# An antibody against a Sphingobacterium DUF4286 protein

The surface this antibody covered was a set of strands carrying aromatic and aliphatic side chains, flanked by glutamine-bearing helices and acidic loops. It belonged to a DUF4286 domain-containing protein from Sphingobacterium.

Here is the target sequence: MYLYNISIIIEESQHHALFSWVQQSWIPTLPADTKLLKMVNSPHEGYTYCIQLIVNDEQQIQHFQSEHISSLQAHIAQHHSEKAFIFDSVMQYL

And here is the starting antibody Fv: VH: QVQLVQSGAEVKKPGASVKVSCKAFGYKFLFHSIHWVRQAPGQGLEWVGWIFPLFATTNYAQKFQGRVTMTRDTSISTAYMELSRLRSDDTAVYYCARMNGSISALDIWGQGTMVTVSS VL: DIQMTQSPSSVSASVGDRVTIACRASESVGSYLNWYQQRPGKAPQLLIYAASTLHSGVPSRFSGSGSGTDFTLTINSLQPEDFATYYCQQSLLHTVTFGGGTKLEIK

Numbering is sequential along each chain. However plausible they look, the structures and binding effects I describe were all computed, and none was measured.

At the start, the heavy chain covered the target's Ile9, Phe85 and Phe87 and formed salt bridges with its Glu11 and Glu82. The light chain lay along the helical stretch around target Gln65. Each step applied one or two substitutions to the running best.

## Where the strands meet the helices

The first step was heavy-chain H32Q/light-chain L93G, and its predicted effect on binding was strongly detrimental. Heavy-chain His32 had rested on target Phe85. Light-chain Leu93 had lain against target Ile61 and Gln62, with a backbone hydrogen bond to Gln65. The variant could not be placed reliably on the target. Glycine removes a side chain and loosens a loop, but this step could not separate the two substitutions.

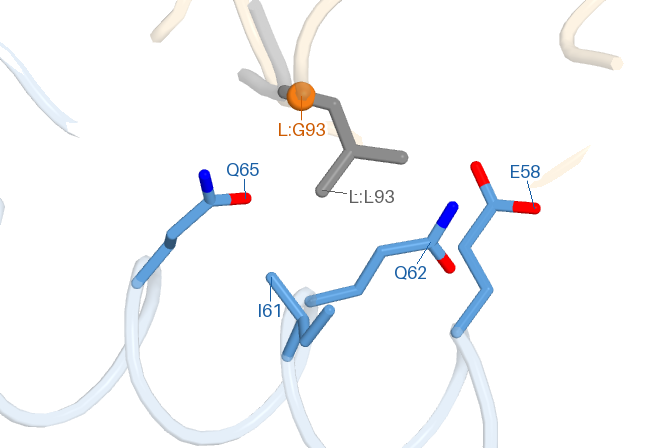
Light-chain L93G, with the old side chain in gray, the new residue in orange, and target Glu58, Ile61, Gln62 and Gln65 in blue. The close-ups each come from a single predicted structure, whose polar contacts are dashed; the text follows the consensus of the predictions, so the two can differ.

After heavy-chain S104E, predicted binding was sharply reduced. The small serine had sat against target Gln73, and with glutamate no dependable complex emerged. I would infer that a longer, charged side chain was hard to accommodate against this helix.

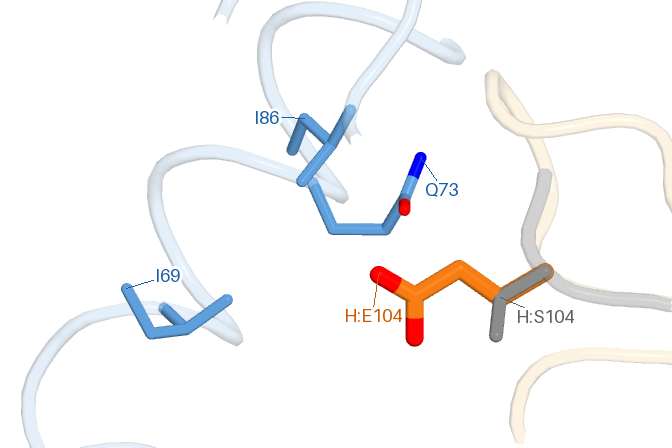
Heavy-chain S104E, laid onto the earlier design's pose, with target Ile69, Gln73 and Ile86.

The sequence containing heavy-chain F52I was predicted to bind far more loosely. Phe52 had contacted target Ile9 and Phe87, whereas the variant found no convincing position. Isoleucine is hydrophobic too, so the flat shape of the ring probably mattered.

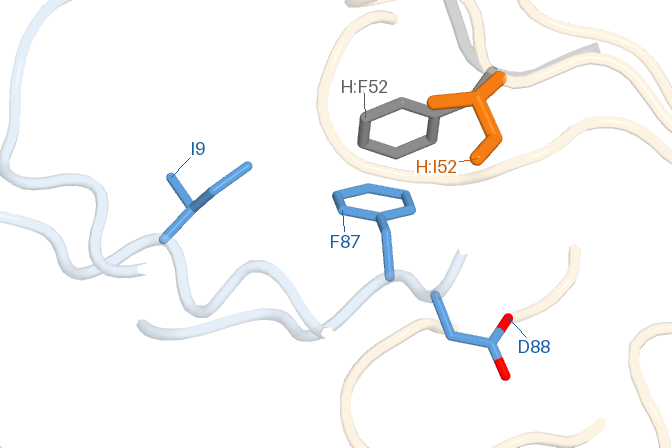
Heavy-chain F52I with target Ile9, Phe87 and Asp88.

The model suggested that heavy-chain G101S left affinity higher than before, and this became the running best. Glycine had made a backbone-to-backbone hydrogen bond with target Ile86. Serine instead packed against Ile86 and bonded through its backbone to target Gln73.

Nearby heavy-chain hydrogen bonds changed hands. Lys28 and His32 took over from Asn100 and Ser102 at target Glu82, and Ser104 replaced Ser102 at Gln73. The gain may have come from this resettling as much as from the added side chain.

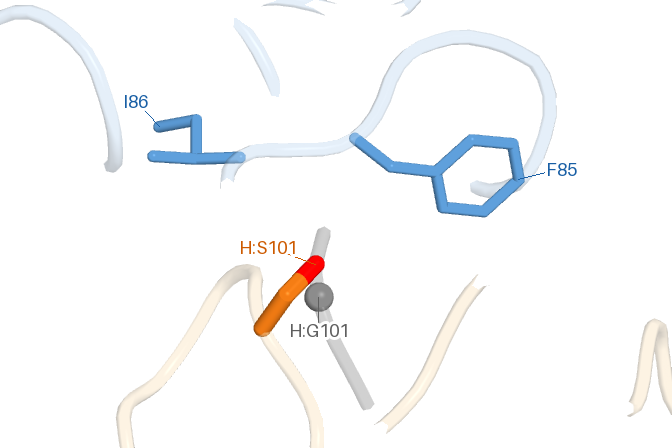
Heavy-chain G101S with target Phe85 and Ile86.

## The Phe87 patch and the helical flank

With heavy-chain F55D in place, the antibody was expected to bind much worse. Phe55 had leaned on target Phe87, while aspartate held no steady contact. Heavy-chain Phe52 also lost target Ile9, and the contacts around target Glu82 were reshuffled. A short carboxylate was presumably a poor cover for a hydrophobic ring.

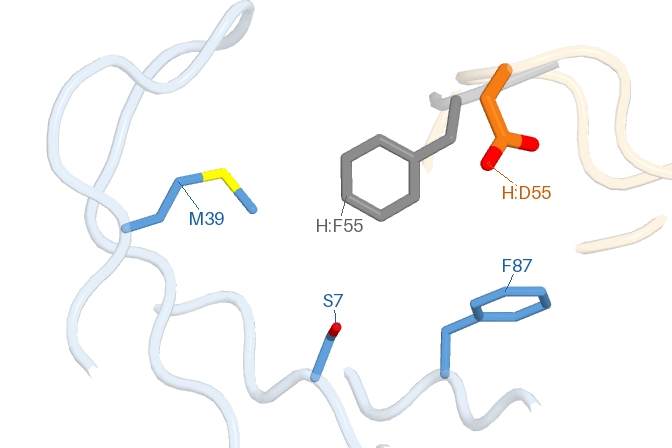
Heavy-chain F55D with target Ser7, Met39 and Phe87.

Light-chain Y32P seemed to diminish predicted affinity. In the running best, the tyrosine had packed against target Gln65 and hydrogen-bonded to that residue's backbone and to Gln73. Proline kept none of this, and light-chain Leu93 lost its bond to Gln65 as well. Proline probably lacked both the reach and the polar tip needed here.

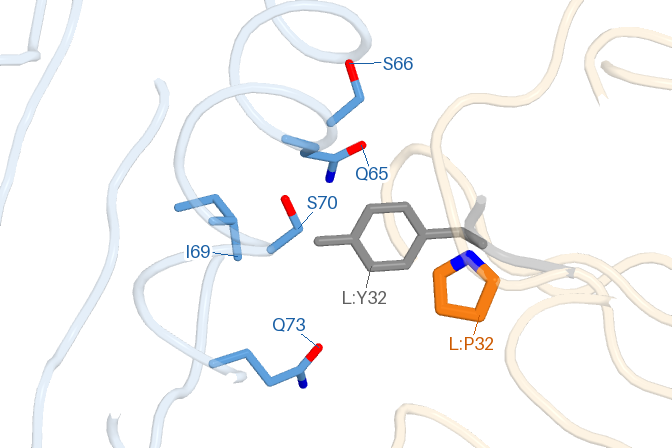
Light-chain Y32P with target Gln65, Ser66, Ile69, Ser70 and Gln73.

The computed effect of heavy-chain S33E/F55A on binding was severely detrimental. Position 33 had no stable target contact before or after, and alanine at 55 gave up target Phe87. That echoed F55D and suggested that losing the ring was costly, although the new glutamate could also have contributed.

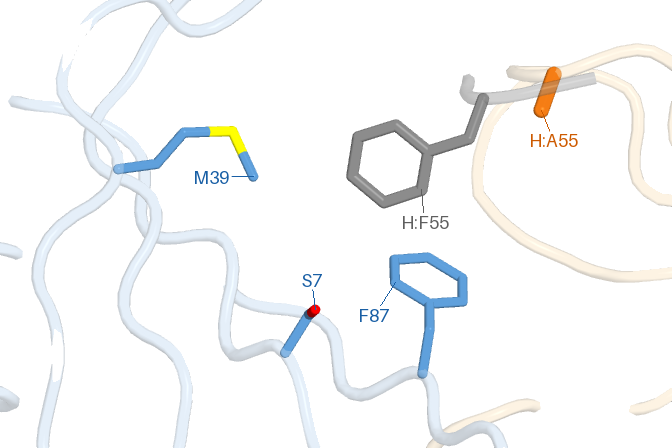
Heavy-chain F55A with target Ser7, Met39 and Phe87.

After heavy-chain F52M, modelled binding was reduced. Methionine still reached target Phe87 but no longer Ile9. Heavy-chain Thr57 came off Phe87, and hydrogen bonds to target Glu82 were lost. A flexible side chain may have imitated the ring better than branched isoleucine had, without supplying its broad face.

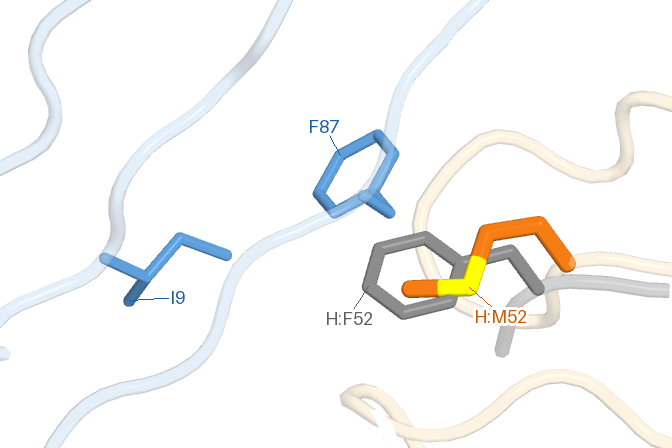
Heavy-chain F52M with target Ile9 and Phe87.

The sequence containing light-chain Y32W/H94S bound far more loosely in the prediction. Tyr32 had bonded to target Gln65 and Gln73, and His94 to both the side chain and backbone of target Asp88. The variant had no trustworthy placement. Tryptophan may have been too bulky, serine too short, or both.

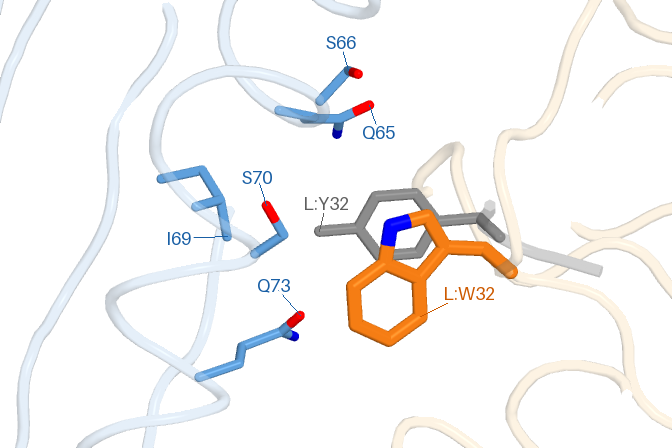
Light-chain Y32W with target Gln65, Ser66, Ile69, Ser70 and Gln73.

The model suggested that heavy-chain W50V left affinity much lower than before. Trp50 had been another ring against target Phe87, and with valine the arrangement of the complex became uncertain. A small branched side chain probably could not fill the space the indole left.

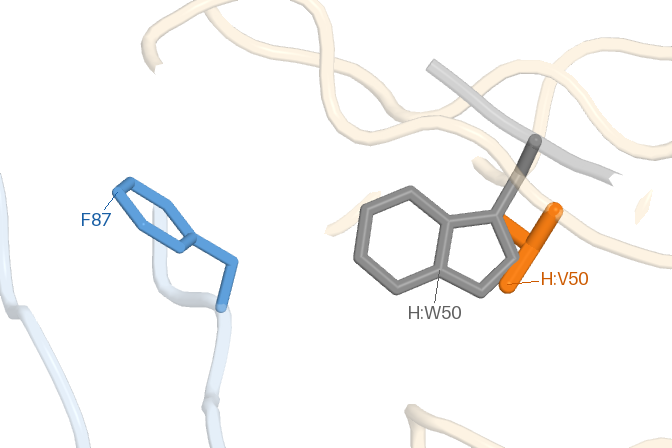
Heavy-chain W50V with target Phe87.

With heavy-chain F52Y in place, the antibody was predicted to bind better, and the substitution joined G101S in the running best. Tyrosine stayed on target Phe87 but lost Ile9. Heavy-chain Arg98 regained a salt bridge with target Glu82, while some contacts elsewhere lapsed.

Notice that methionine had also lost Ile9, so that contact could not explain their opposite outcomes. An aromatic ring best fitted the series, though the contacts did not show what the hydroxyl added.

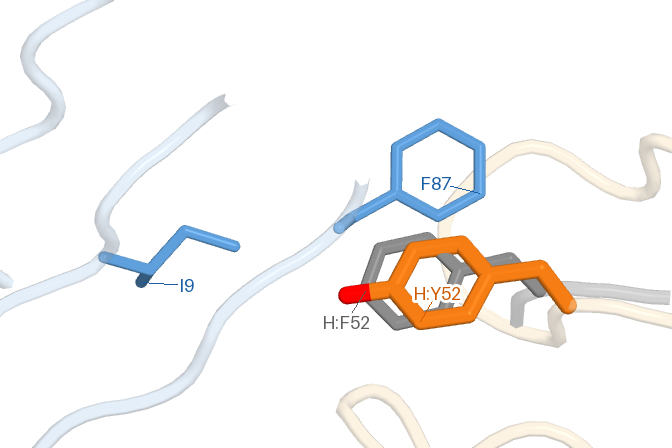
Heavy-chain F52Y with target Ile9 and Phe87.

## Around Ala77, Glu82 and Phe85

Heavy-chain S102L/S104L seemed to diminish computed affinity greatly. Leu102 kept serine's contacts with target Ile76 and Ala77 and added Ile86, but Leu104 only grazed target Gln73, where serine had made a hydrogen bond. Heavy-chain Ser101 lost its bond to Gln73 too, and the Arg98 salt bridge disappeared. The extra hydrophobic contact apparently did not repay the polar losses, though neither leucine was tested alone.

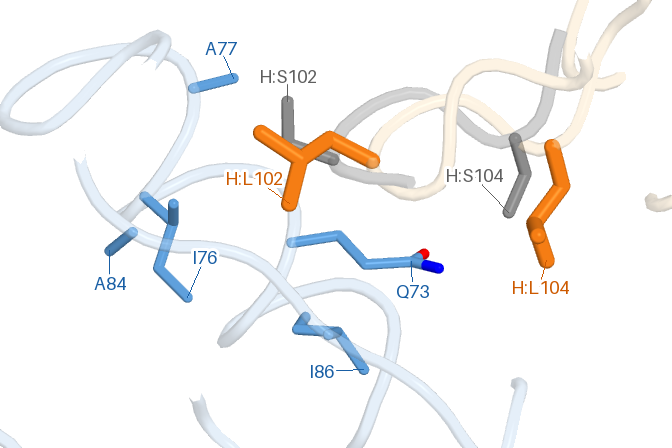
Heavy-chain S102L/S104L with target Gln73, Ile76, Ala77, Ala84 and Ile86.

The predicted effect of heavy-chain H32Q/I103L on binding was favorable, and both substitutions entered the running best. Gln32 stayed against target Phe85 without histidine's hydrogen bond to Glu82. Ile103 had brushed target Gln73 and Ala77, and leucine brushed only Ala77. Heavy-chain Asp107 also came near the like-charged Glu82.

These contacts did not explain the gain, and I cannot credit either substitution alone. H32Q had also featured in the first step, so suspicion there shifted toward light-chain L93G, although the backgrounds differed.

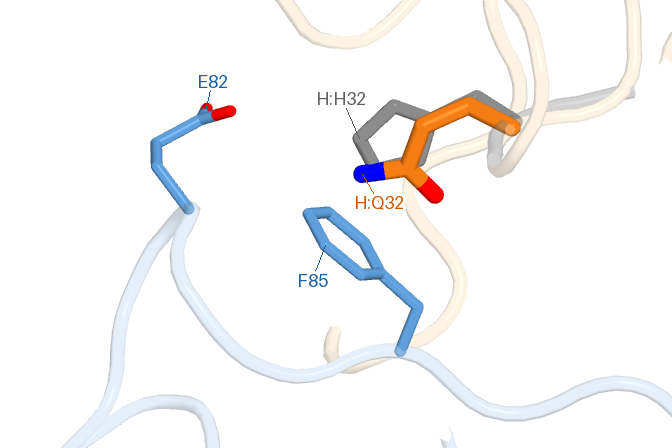
Heavy-chain H32Q with target Glu82 and Phe85.

## The light-chain footprint and the adjoining strand

After light-chain Y32F, predicted binding was greatly reduced. By then Tyr32 had settled against target Gln65, Ser70 and Gln73, hydrogen-bonding to the backbones of the first two and to the Gln73 side chain. Phenylalanine retained only the packing against Gln65. Since just the hydroxyl had been removed, its bonds had probably held the ring against the helical surface.

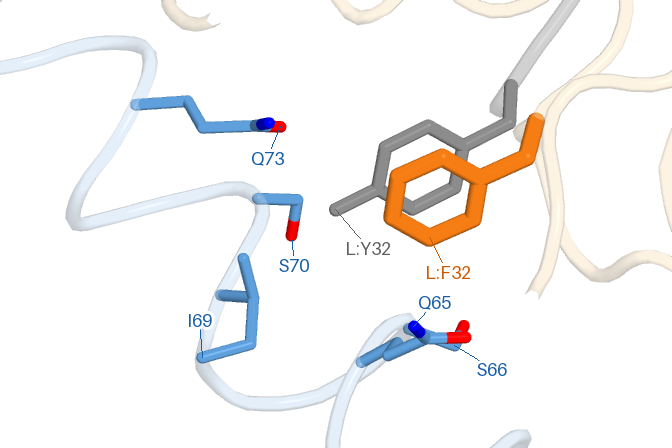
Light-chain Y32F with target Gln65, Ser66, Ile69, Ser70 and Gln73.

The sequence containing heavy-chain F55S/light-chain E27R was modelled as binding far more loosely. Heavy-chain Phe55 had covered target Phe87, whereas light-chain Glu27 had merely skimmed target Gln59 and Gln62. There was no reliable structure from which to read new contacts. The result matched the earlier losses of that ring, without clearing the arginine.

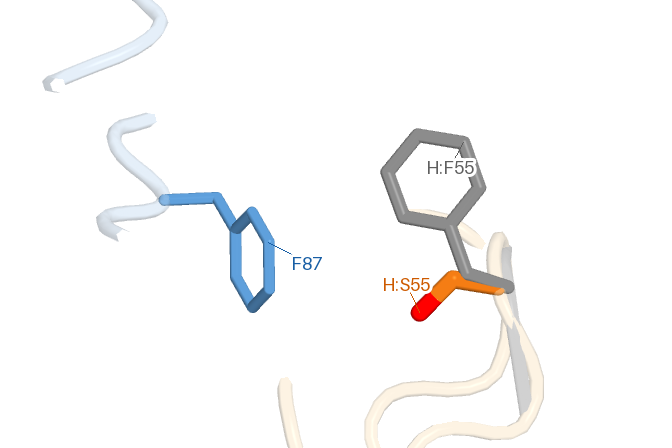
Heavy-chain F55S, laid onto the earlier design's pose, with target Phe87.

The model suggested that light-chain E27D/H94Y left affinity far lower than before. Glu27 had been peripheral, but His94 had lain against target Asp88 and hydrogen-bonded to it. The variant's position on the target was unresolved. Both steps that replaced His94 fared badly, hinting that histidine suited the carboxylate, but each carried a second substitution.

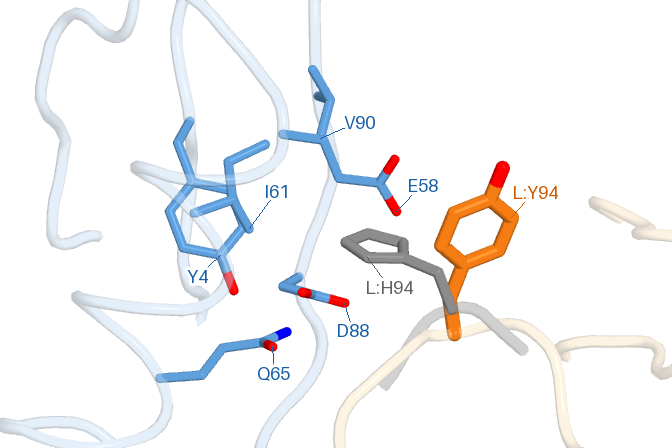
Light-chain H94Y, laid onto the earlier design's pose, with target Tyr4, Glu58, Ile61, Gln65, Asp88 and Val90.

Light-chain Y32T seemed to diminish predicted affinity steeply. Threonine touched target Ser70 and Gln73 but made none of tyrosine's hydrogen bonds, and the antibody shifted. The third heavy-chain loop gained bonds to target Glu82 and Ile86, while heavy-chain Lys28 lost target Glu11 and Phe85, and heavy-chain Phe31 lost Ile9.

A hydroxyl on a short side chain was apparently no substitute for one at the end of a ring. Why proline had cost less, in an earlier background, remained unclear.

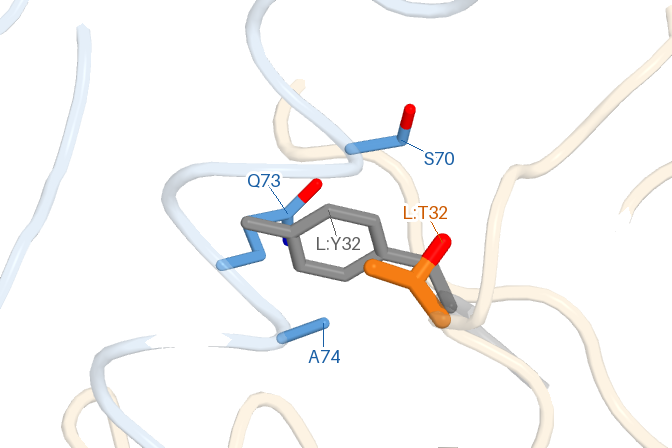
Light-chain Y32T, with the old binder laid onto the new pose, beside target Ser70, Gln73 and Ala74.

## What this surface wants from a binder

The best design overall carried heavy-chain H32Q/F52Y/G101S/I103L with an unchanged light chain. It was predicted to bind far better than the start, and its interface was modelled with confidence.

Here is its sequence: VH: QVQLVQSGAEVKKPGASVKVSCKAFGYKFLFQSIHWVRQAPGQGLEWVGWIYPLFATTNYAQKFQGRVTMTRDTSISTAYMELSRLRSDDTAVYYCARMNSSLSALDIWGQGTMVTVSS VL: DIQMTQSPSSVSASVGDRVTIACRASESVGSYLNWYQQRPGKAPQLLIYAASTLHSGVPSRFSGSGSGTDFTLTINSLQPEDFATYYCQQSLLHTVTFGGGTKLEIK

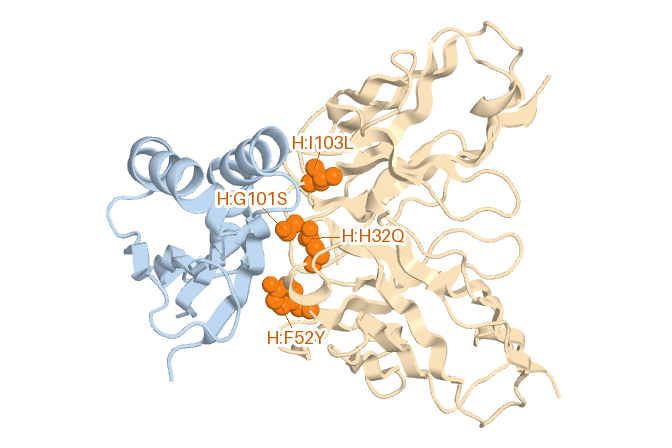
The whole final complex, with the target in pale blue, the binder in pale orange, and side chains that differ from the start as orange spheres.

On the strands, the predictions favored aromatic rings around target Phe87: tyrosine at heavy-chain 52 and phenylalanine at 55. They also favored tryptophan over valine at 50, although it was not among the final contacts. Heavy-chain Phe31, Gln32 and Leu54 covered the neighboring patch of target Ile9, His44 and Phe85, while heavy-chain Lys28 and Arg98 supplied positive charges for target Glu11 and Glu82.

Near target Gln73, they favored small polar residues, with serines at heavy-chain 101, 102 and 104. In the light chain, the clearest preference was for tyrosine at 32, apparently for both its ring and its hydroxyl. Less directly, they supported keeping light-chain Leu93 against the helix and His94 beside target Asp88.

What the predictions disfavored was trading the rings around Phe87 for aliphatic or charged side chains, bringing bulk or negative charge to the serines along the helix, and giving up the hydrogen bonds of light-chain Tyr32.